Let us begin with a leucine near the end of the target's chain, just ahead of a lysine and the terminal pair of glycines. It offered a binder both a greasy side chain to cover and a backbone to pair with. The target was a MoaD/ThiS family protein from Ectothiorhodospiraceae.

Here is its sequence: MRVTVSASIMLEDYLPTTESDGQNENSERTITLDLPEASGPLDVMKAAGIPEDAAPLISLNGAVIPRSRQSEQTINEGDHLHFMPSLKGG

And here is the starting design, a minibinder of 69 residues: GSYRTYFRFRGRNYFIEIDARTRRILRVTPDGVLIPRVRVLYRDDDAVAMAFYVDGRLMSLAVDLTGHQ

All structures and binding effects came from computation, and none was measured.

Our leucine was the target's Leu87. In the starting model, the binder's sixth strand paired with the backbone around it through Ala62 and Asp64, while Thr5, Phe7 and Leu61 gathered against it. Nearby, the target's Ile9 and Met10 formed a hydrophobic patch on a loop. Each variant was made from, and compared with, the best design so far, which I will call the parent sequence.

The first mutation was F7S, in the binder's first strand, where the phenylalanine lay against the target's Ile9 and Leu87. The modelled interface deteriorated sharply. The binder could no longer be placed reliably, so there were no new contacts to read. Most likely, a small polar serine could not fill the hydrophobic space that the ring had occupied.

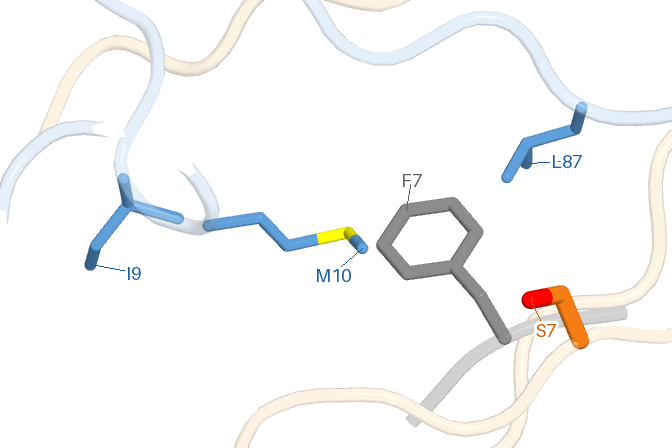
F7S is shown with the old side chain in gray, the new one in orange, and the target's Ile9, Met10 and Leu87 in blue. Only one of the repeated predictions is pictured each time, with dashes for its possible hydrogen bonds; the text goes by what most predictions agree on, which may be fewer bonds.

On the same strand, R4A shortened an arginine whose backbone was hydrogen-bonded to that of the target's Gly90. Computed binding hardly moved, and the parent sequence stayed. Alanine made the same bond, which suggests that the long, charged side chain had contributed little.

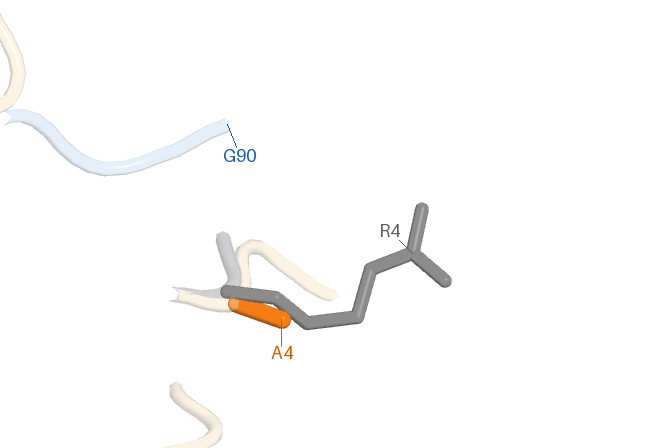
R4A is shown beside the target's Gly90.

Next door, T5S removed a methyl group from a threonine that rested on the target's Leu87 and hydrogen-bonded to the backbone of Lys88. The modelled interface was about as good as before, and the mutation was set aside. Serine kept the hydrogen bond but lost the packing, so that small hydrophobic contact seemed dispensable.

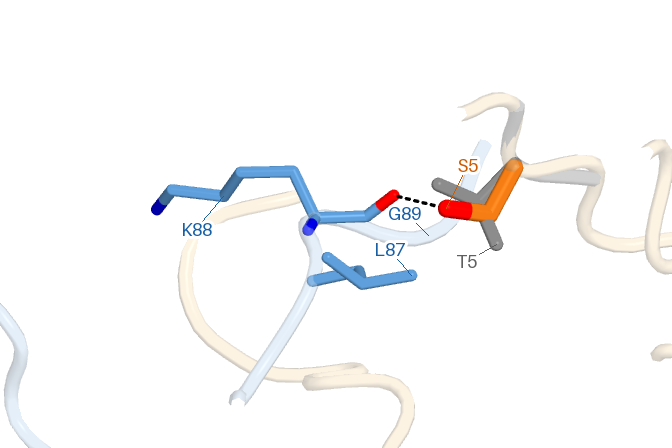
T5S appears with the target's Leu87, Lys88 and Gly89.

Over on the sixth strand, D64L replaced an aspartate whose backbone paired with the target's Leu87 and Gly89. Computed binding went down steeply, and no trustworthy arrangement of the complex emerged. Leucine can in principle make the same backbone bonds, so the old contacts did not explain the loss.

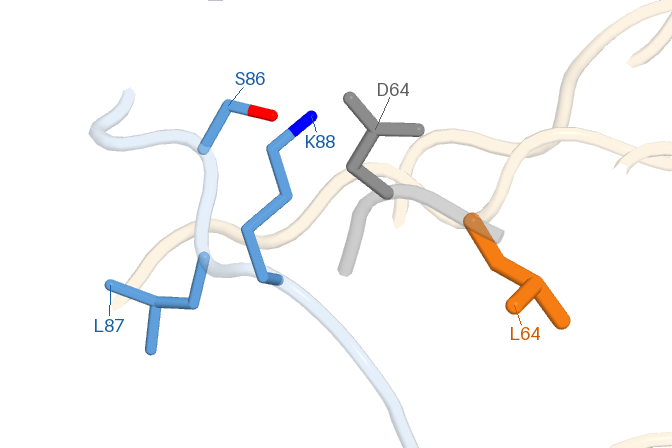
The D64L variant is laid onto the earlier design's pose, next to the target's Ser86, Leu87 and Lys88.

L41I changed the branching of a fourth-strand leucine that only grazed the target's Val64 and Met84. This made no real difference to computed binding, and leucine stayed. Isoleucine did settle against Met84, but the closer contact apparently added little.

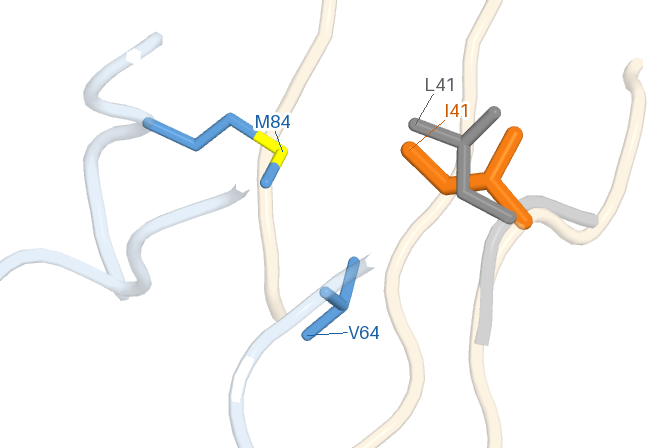
L41I is drawn with the target's Val64 and Met84.

With F7M we returned to the binder's ring that covered the target's Ile9 and Leu87. The modelled interface deteriorated. Methionine still reached Leu87 but lay against Met10 instead of Ile9. The binder's Leu61 made the same switch, and its Thr5 came off Leu87, among other shifts. A flexible hydrophobic chain seemed a better substitute than serine had been, yet probably lacked the bulk and shape of the ring.

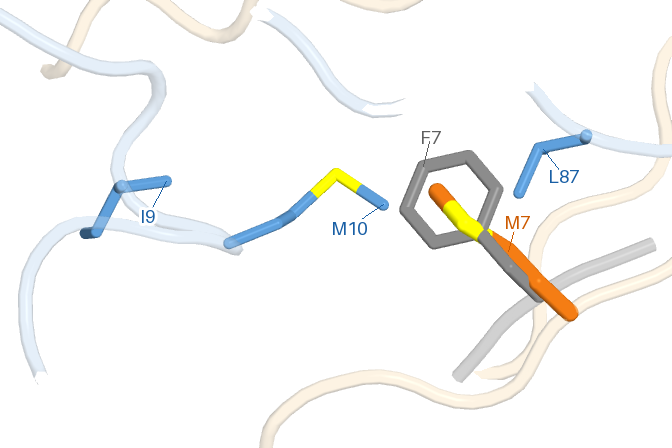
F7M is seen among the target's Ile9, Met10 and Leu87.

S60T added a methyl group in the sixth strand. The serine there hydrogen-bonded to the target's His82, had a backbone hydrogen bond with Ser8, and touched Met84. Computed binding held level, so the mutation was not adopted. Threonine preserved those contacts and added a further hydrogen bond to Ser8, with no evident benefit in this parent sequence.

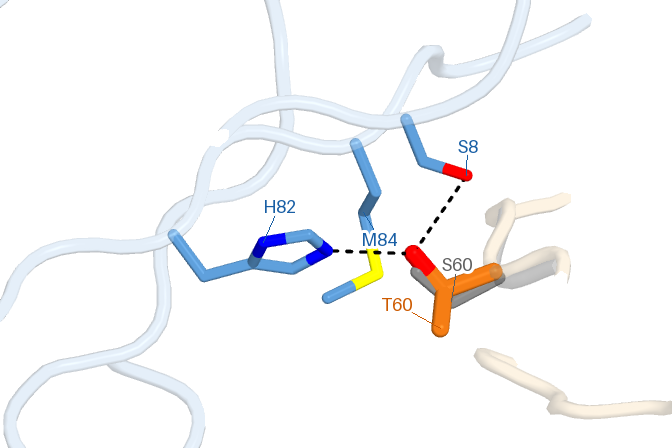
S60T is shown with the target's Ser8, His82 and Met84.

R10V replaced an arginine in a binder loop that just brushed the target's Glu12. Here computed binding went down. Valine made no lasting contact with the target, and the neighboring packing rearranged, with the binder's Phe7 and Leu61 leaving Ile9. Losing a positive charge near an acidic residue may have mattered, or the branched valine may have suited the loop poorly.

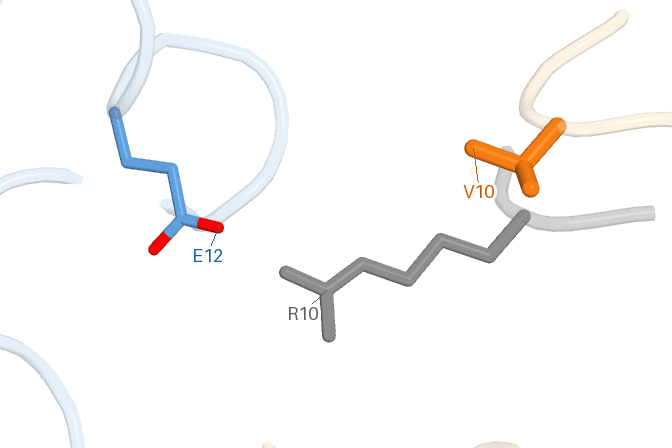
R10V appears near the target's Glu12.

In the fifth strand, A49D put a carboxylate where alanine had lightly touched the target's Leu57 and Met84. The result was a severe deterioration of the modelled interface, with no dependable placement of the binder. Burying a charge against hydrophobic side chains strips away its water without offering a partner, and that was the likely cost here.

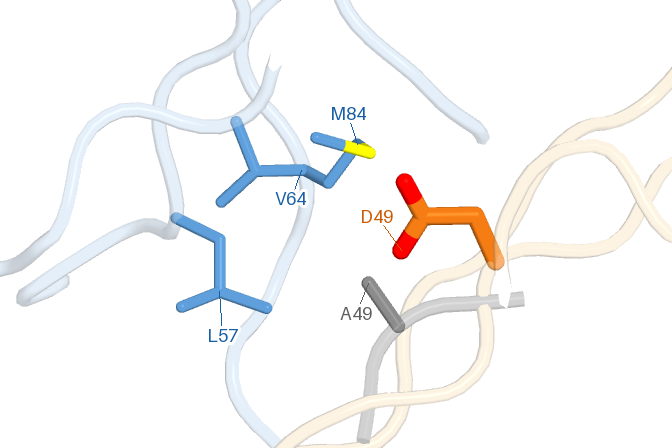
A49D is drawn with the target's Leu57, Val64 and Met84.

Along the same strand, A47E put a carboxylate where alanine had made no consistent contact with the target. The modelled interface improved, and this variant became the parent sequence. Glutamate lay against the target's Leu57 and Arg67 and formed a salt bridge with the arginine. Compare that with position 49: this time the acid found a positive partner within reach, which plausibly made the difference.

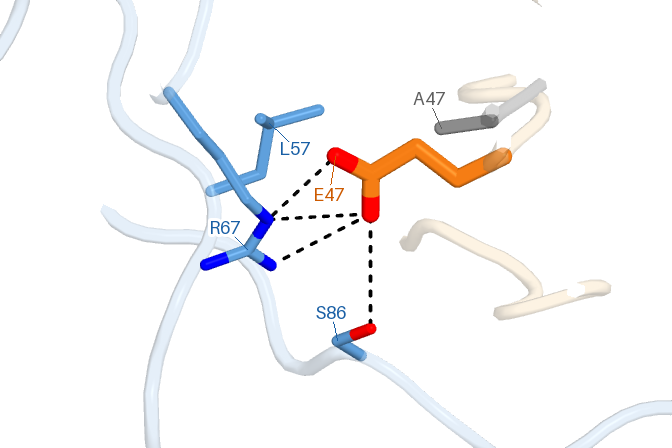
A47E is shown alongside the target's Leu57, Arg67 and Ser86.

S60T was then tried with Glu47 in place, the serine still contacting the target's Ser8, His82 and Met84. Computed binding went up, and the mutation was carried forward. Threonine retained those contacts and also pressed against His82. Elsewhere, the binder's Leu41 met Met84, and its Phe7 and Met59 met Met10, while some packing on the target's Ile9 and Leu57 was lost. Since the same mutation had been neutral earlier, its value seemed to depend on context, perhaps on how Glu47 seated the binder.

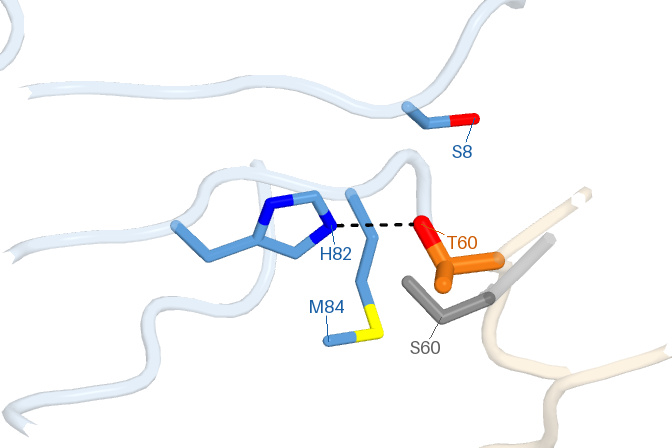
S60T is seen again with the target's Ser8, His82 and Met84.

P30V took us to the third strand, where the proline had no stable contact with the target. The modelled interface improved, and Val30 joined Glu47 and Thr60 in the parent sequence. Valine did not engage the target either, and the binder's Leu61 merely lost its contact with the target's Met10, so the contacts offered no explanation. One possibility is a more regular binder sheet, since valine favors strands and proline lacks a backbone amide hydrogen.

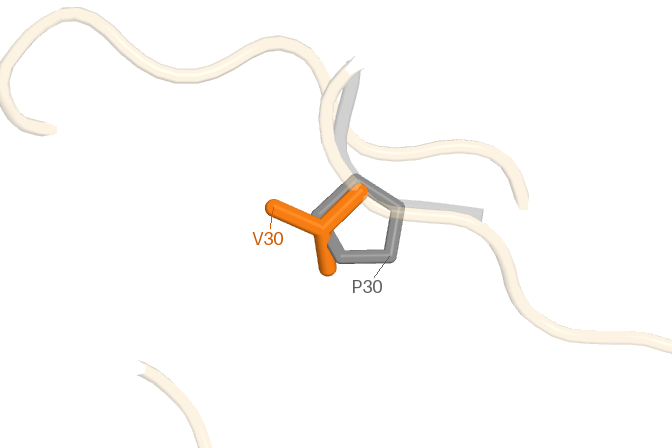
P30V is shown with no target residue close enough to be drawn.

Y42F removed the hydroxyl from a fourth-strand tyrosine that leaned on the target's Val64. Computed binding was essentially unchanged, and tyrosine was retained. Phenylalanine touched Val64 too, so the ring appeared sufficient for that contact.

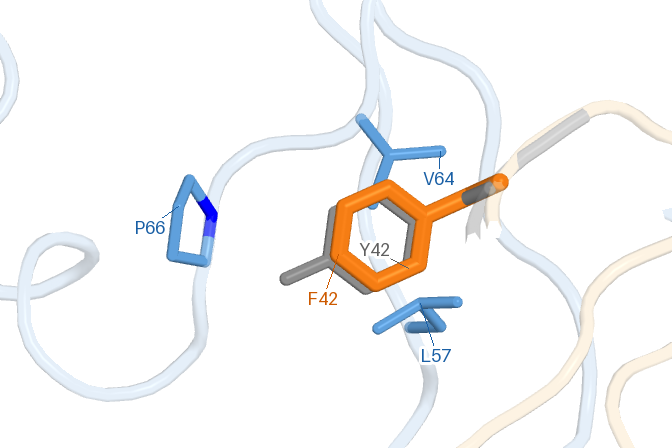
Y42F appears with the target's Leu57, Val64 and Pro66.

Back in the sixth strand, M59S replaced a methionine that spanned the target's Ile9 and Met10. This time the modelled interface deteriorated. Serine touched only Ile9. Some packing was gained elsewhere, but the binder also lost the salt bridge from its Arg10 to Glu12, the hydrogen bond from its Glu47 to Ser86, and the contact of its Leu41 with Met84. The long hydrophobic chain had probably both covered the patch and helped to position the binder.

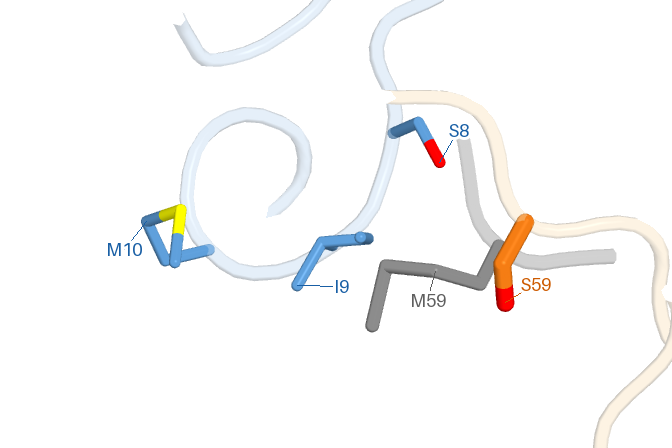
M59S is drawn beside the target's Ser8, Ile9 and Met10.

R4E reversed the charge of a binder arginine that by now only skimmed the target's Gly89 and Gly90. There was no appreciable change in computed binding, and the parent sequence stood. Glutamate made a backbone hydrogen bond with Gly90, as alanine had, reinforcing the impression that the side chain mattered little here.

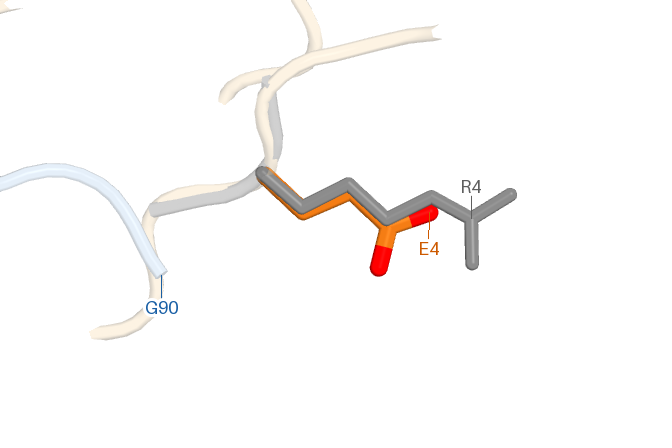
R4E is shown next to the target's Gly90.

T60R placed a long, positive side chain where the binder's threonine contacted the target's Ser8, His82 and Met84. The modelled interface came out about even, so threonine remained. Arginine kept the hydrogen bonds, lay against His82 and reached the target's Glu28 for a salt bridge, but it gave up Met84. The gains and losses may simply have cancelled.

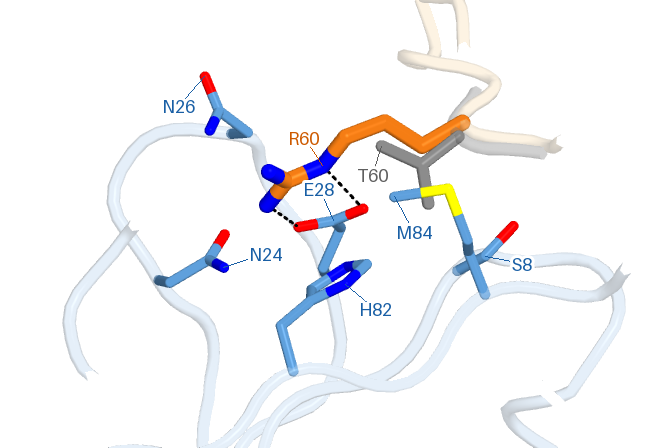
T60R is seen with the target's Ser8, Asn24, Asn26, Glu28, His82 and Met84.

D64F revisited the binder aspartate that paired with the backbone of the target's Leu87 and Gly89, and that now also lay against Lys88 in a salt bridge. Computed binding stayed about where it was, and the mutation was not kept. Phenylalanine preserved the backbone bonds without the Lys88 contacts, while the binder's Ala62 gained packing on the target's Leu57. So the charge seemed unnecessary, at least here. The earlier loss with leucine may have reflected its particular shape or the different parent sequence.

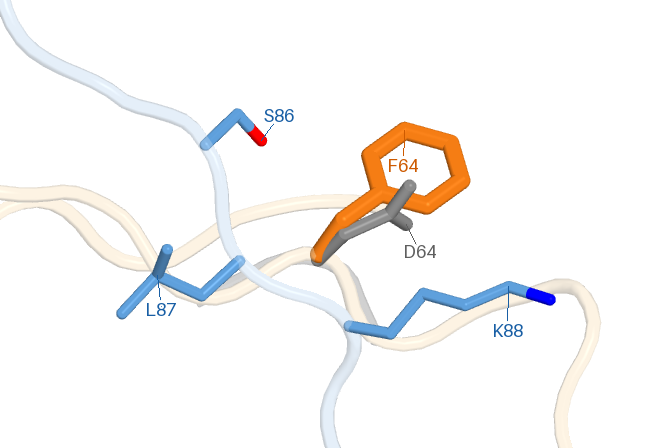
D64F appears with the target's Ser86, Leu87 and Lys88.

L41M exchanged the fourth-strand leucine, now resting on the target's Met84, for an unbranched side chain. The modelled interface was much the same, and the parent sequence was left alone. Methionine also rested on Met84. Together with the isoleucine variant, this suggested that several hydrophobic shapes could serve.

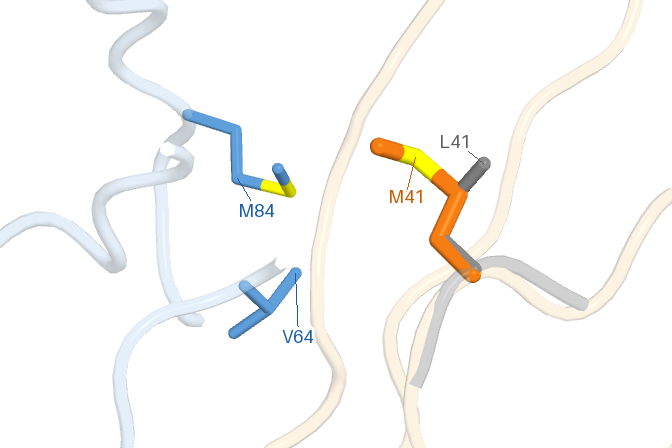
L41M is drawn with the target's Val64 and Met84.

The best design overall was therefore P30V/A47E/S60T. Its computed binding was far above that of the starting design, and its interface was predicted with confidence.

Here is its sequence: GSYRTYFRFRGRNYFIEIDARTRRILRVTVDGVLIPRVRVLYRDDDEVAMAFYVDGRLMTLAVDLTGHQ

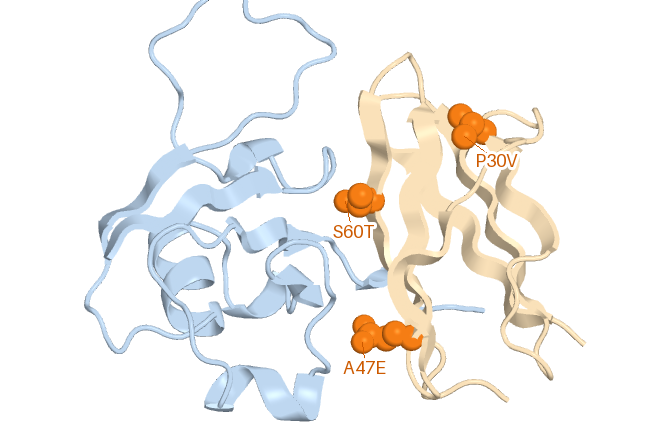
The whole final complex is shown with the target in pale blue, the binder in pale orange, and the side chains changed by P30V/A47E/S60T as orange spheres.

So what did this target want from a binder? The predictions favored a strand paired with its C-terminal backbone from Pro85 to Gly89, through binder positions 62 and 64. Beside that strand they favored large hydrophobic side chains over the target's Ile9, Met10 and Leu87: an aromatic ring at binder position 7 and a methionine at 59, accompanied by Phe9, which was never varied. Hydrophobic residues at binder positions 41 and 42 covered the target's Met84 and Val64, with some freedom of choice.

Around this core, the predictions favored glutamate at binder position 47 facing the target's Arg67, and arginine at 10 facing Glu12 and Asp13. Once Glu47 was present, threonine was preferred to serine at 60, beside the target's Ser8 and His82, and arginine did about as well. Away from the interface, valine was preferred to proline at 30.

The changes to avoid, in these models, were small polar residues at binder positions 7 and 59, methionine at 7, valine at 10, and an acid at 49 against the target's Leu57 and Met84. Position 64 called for caution, since leucine was very costly in the starting design although phenylalanine was tolerated later.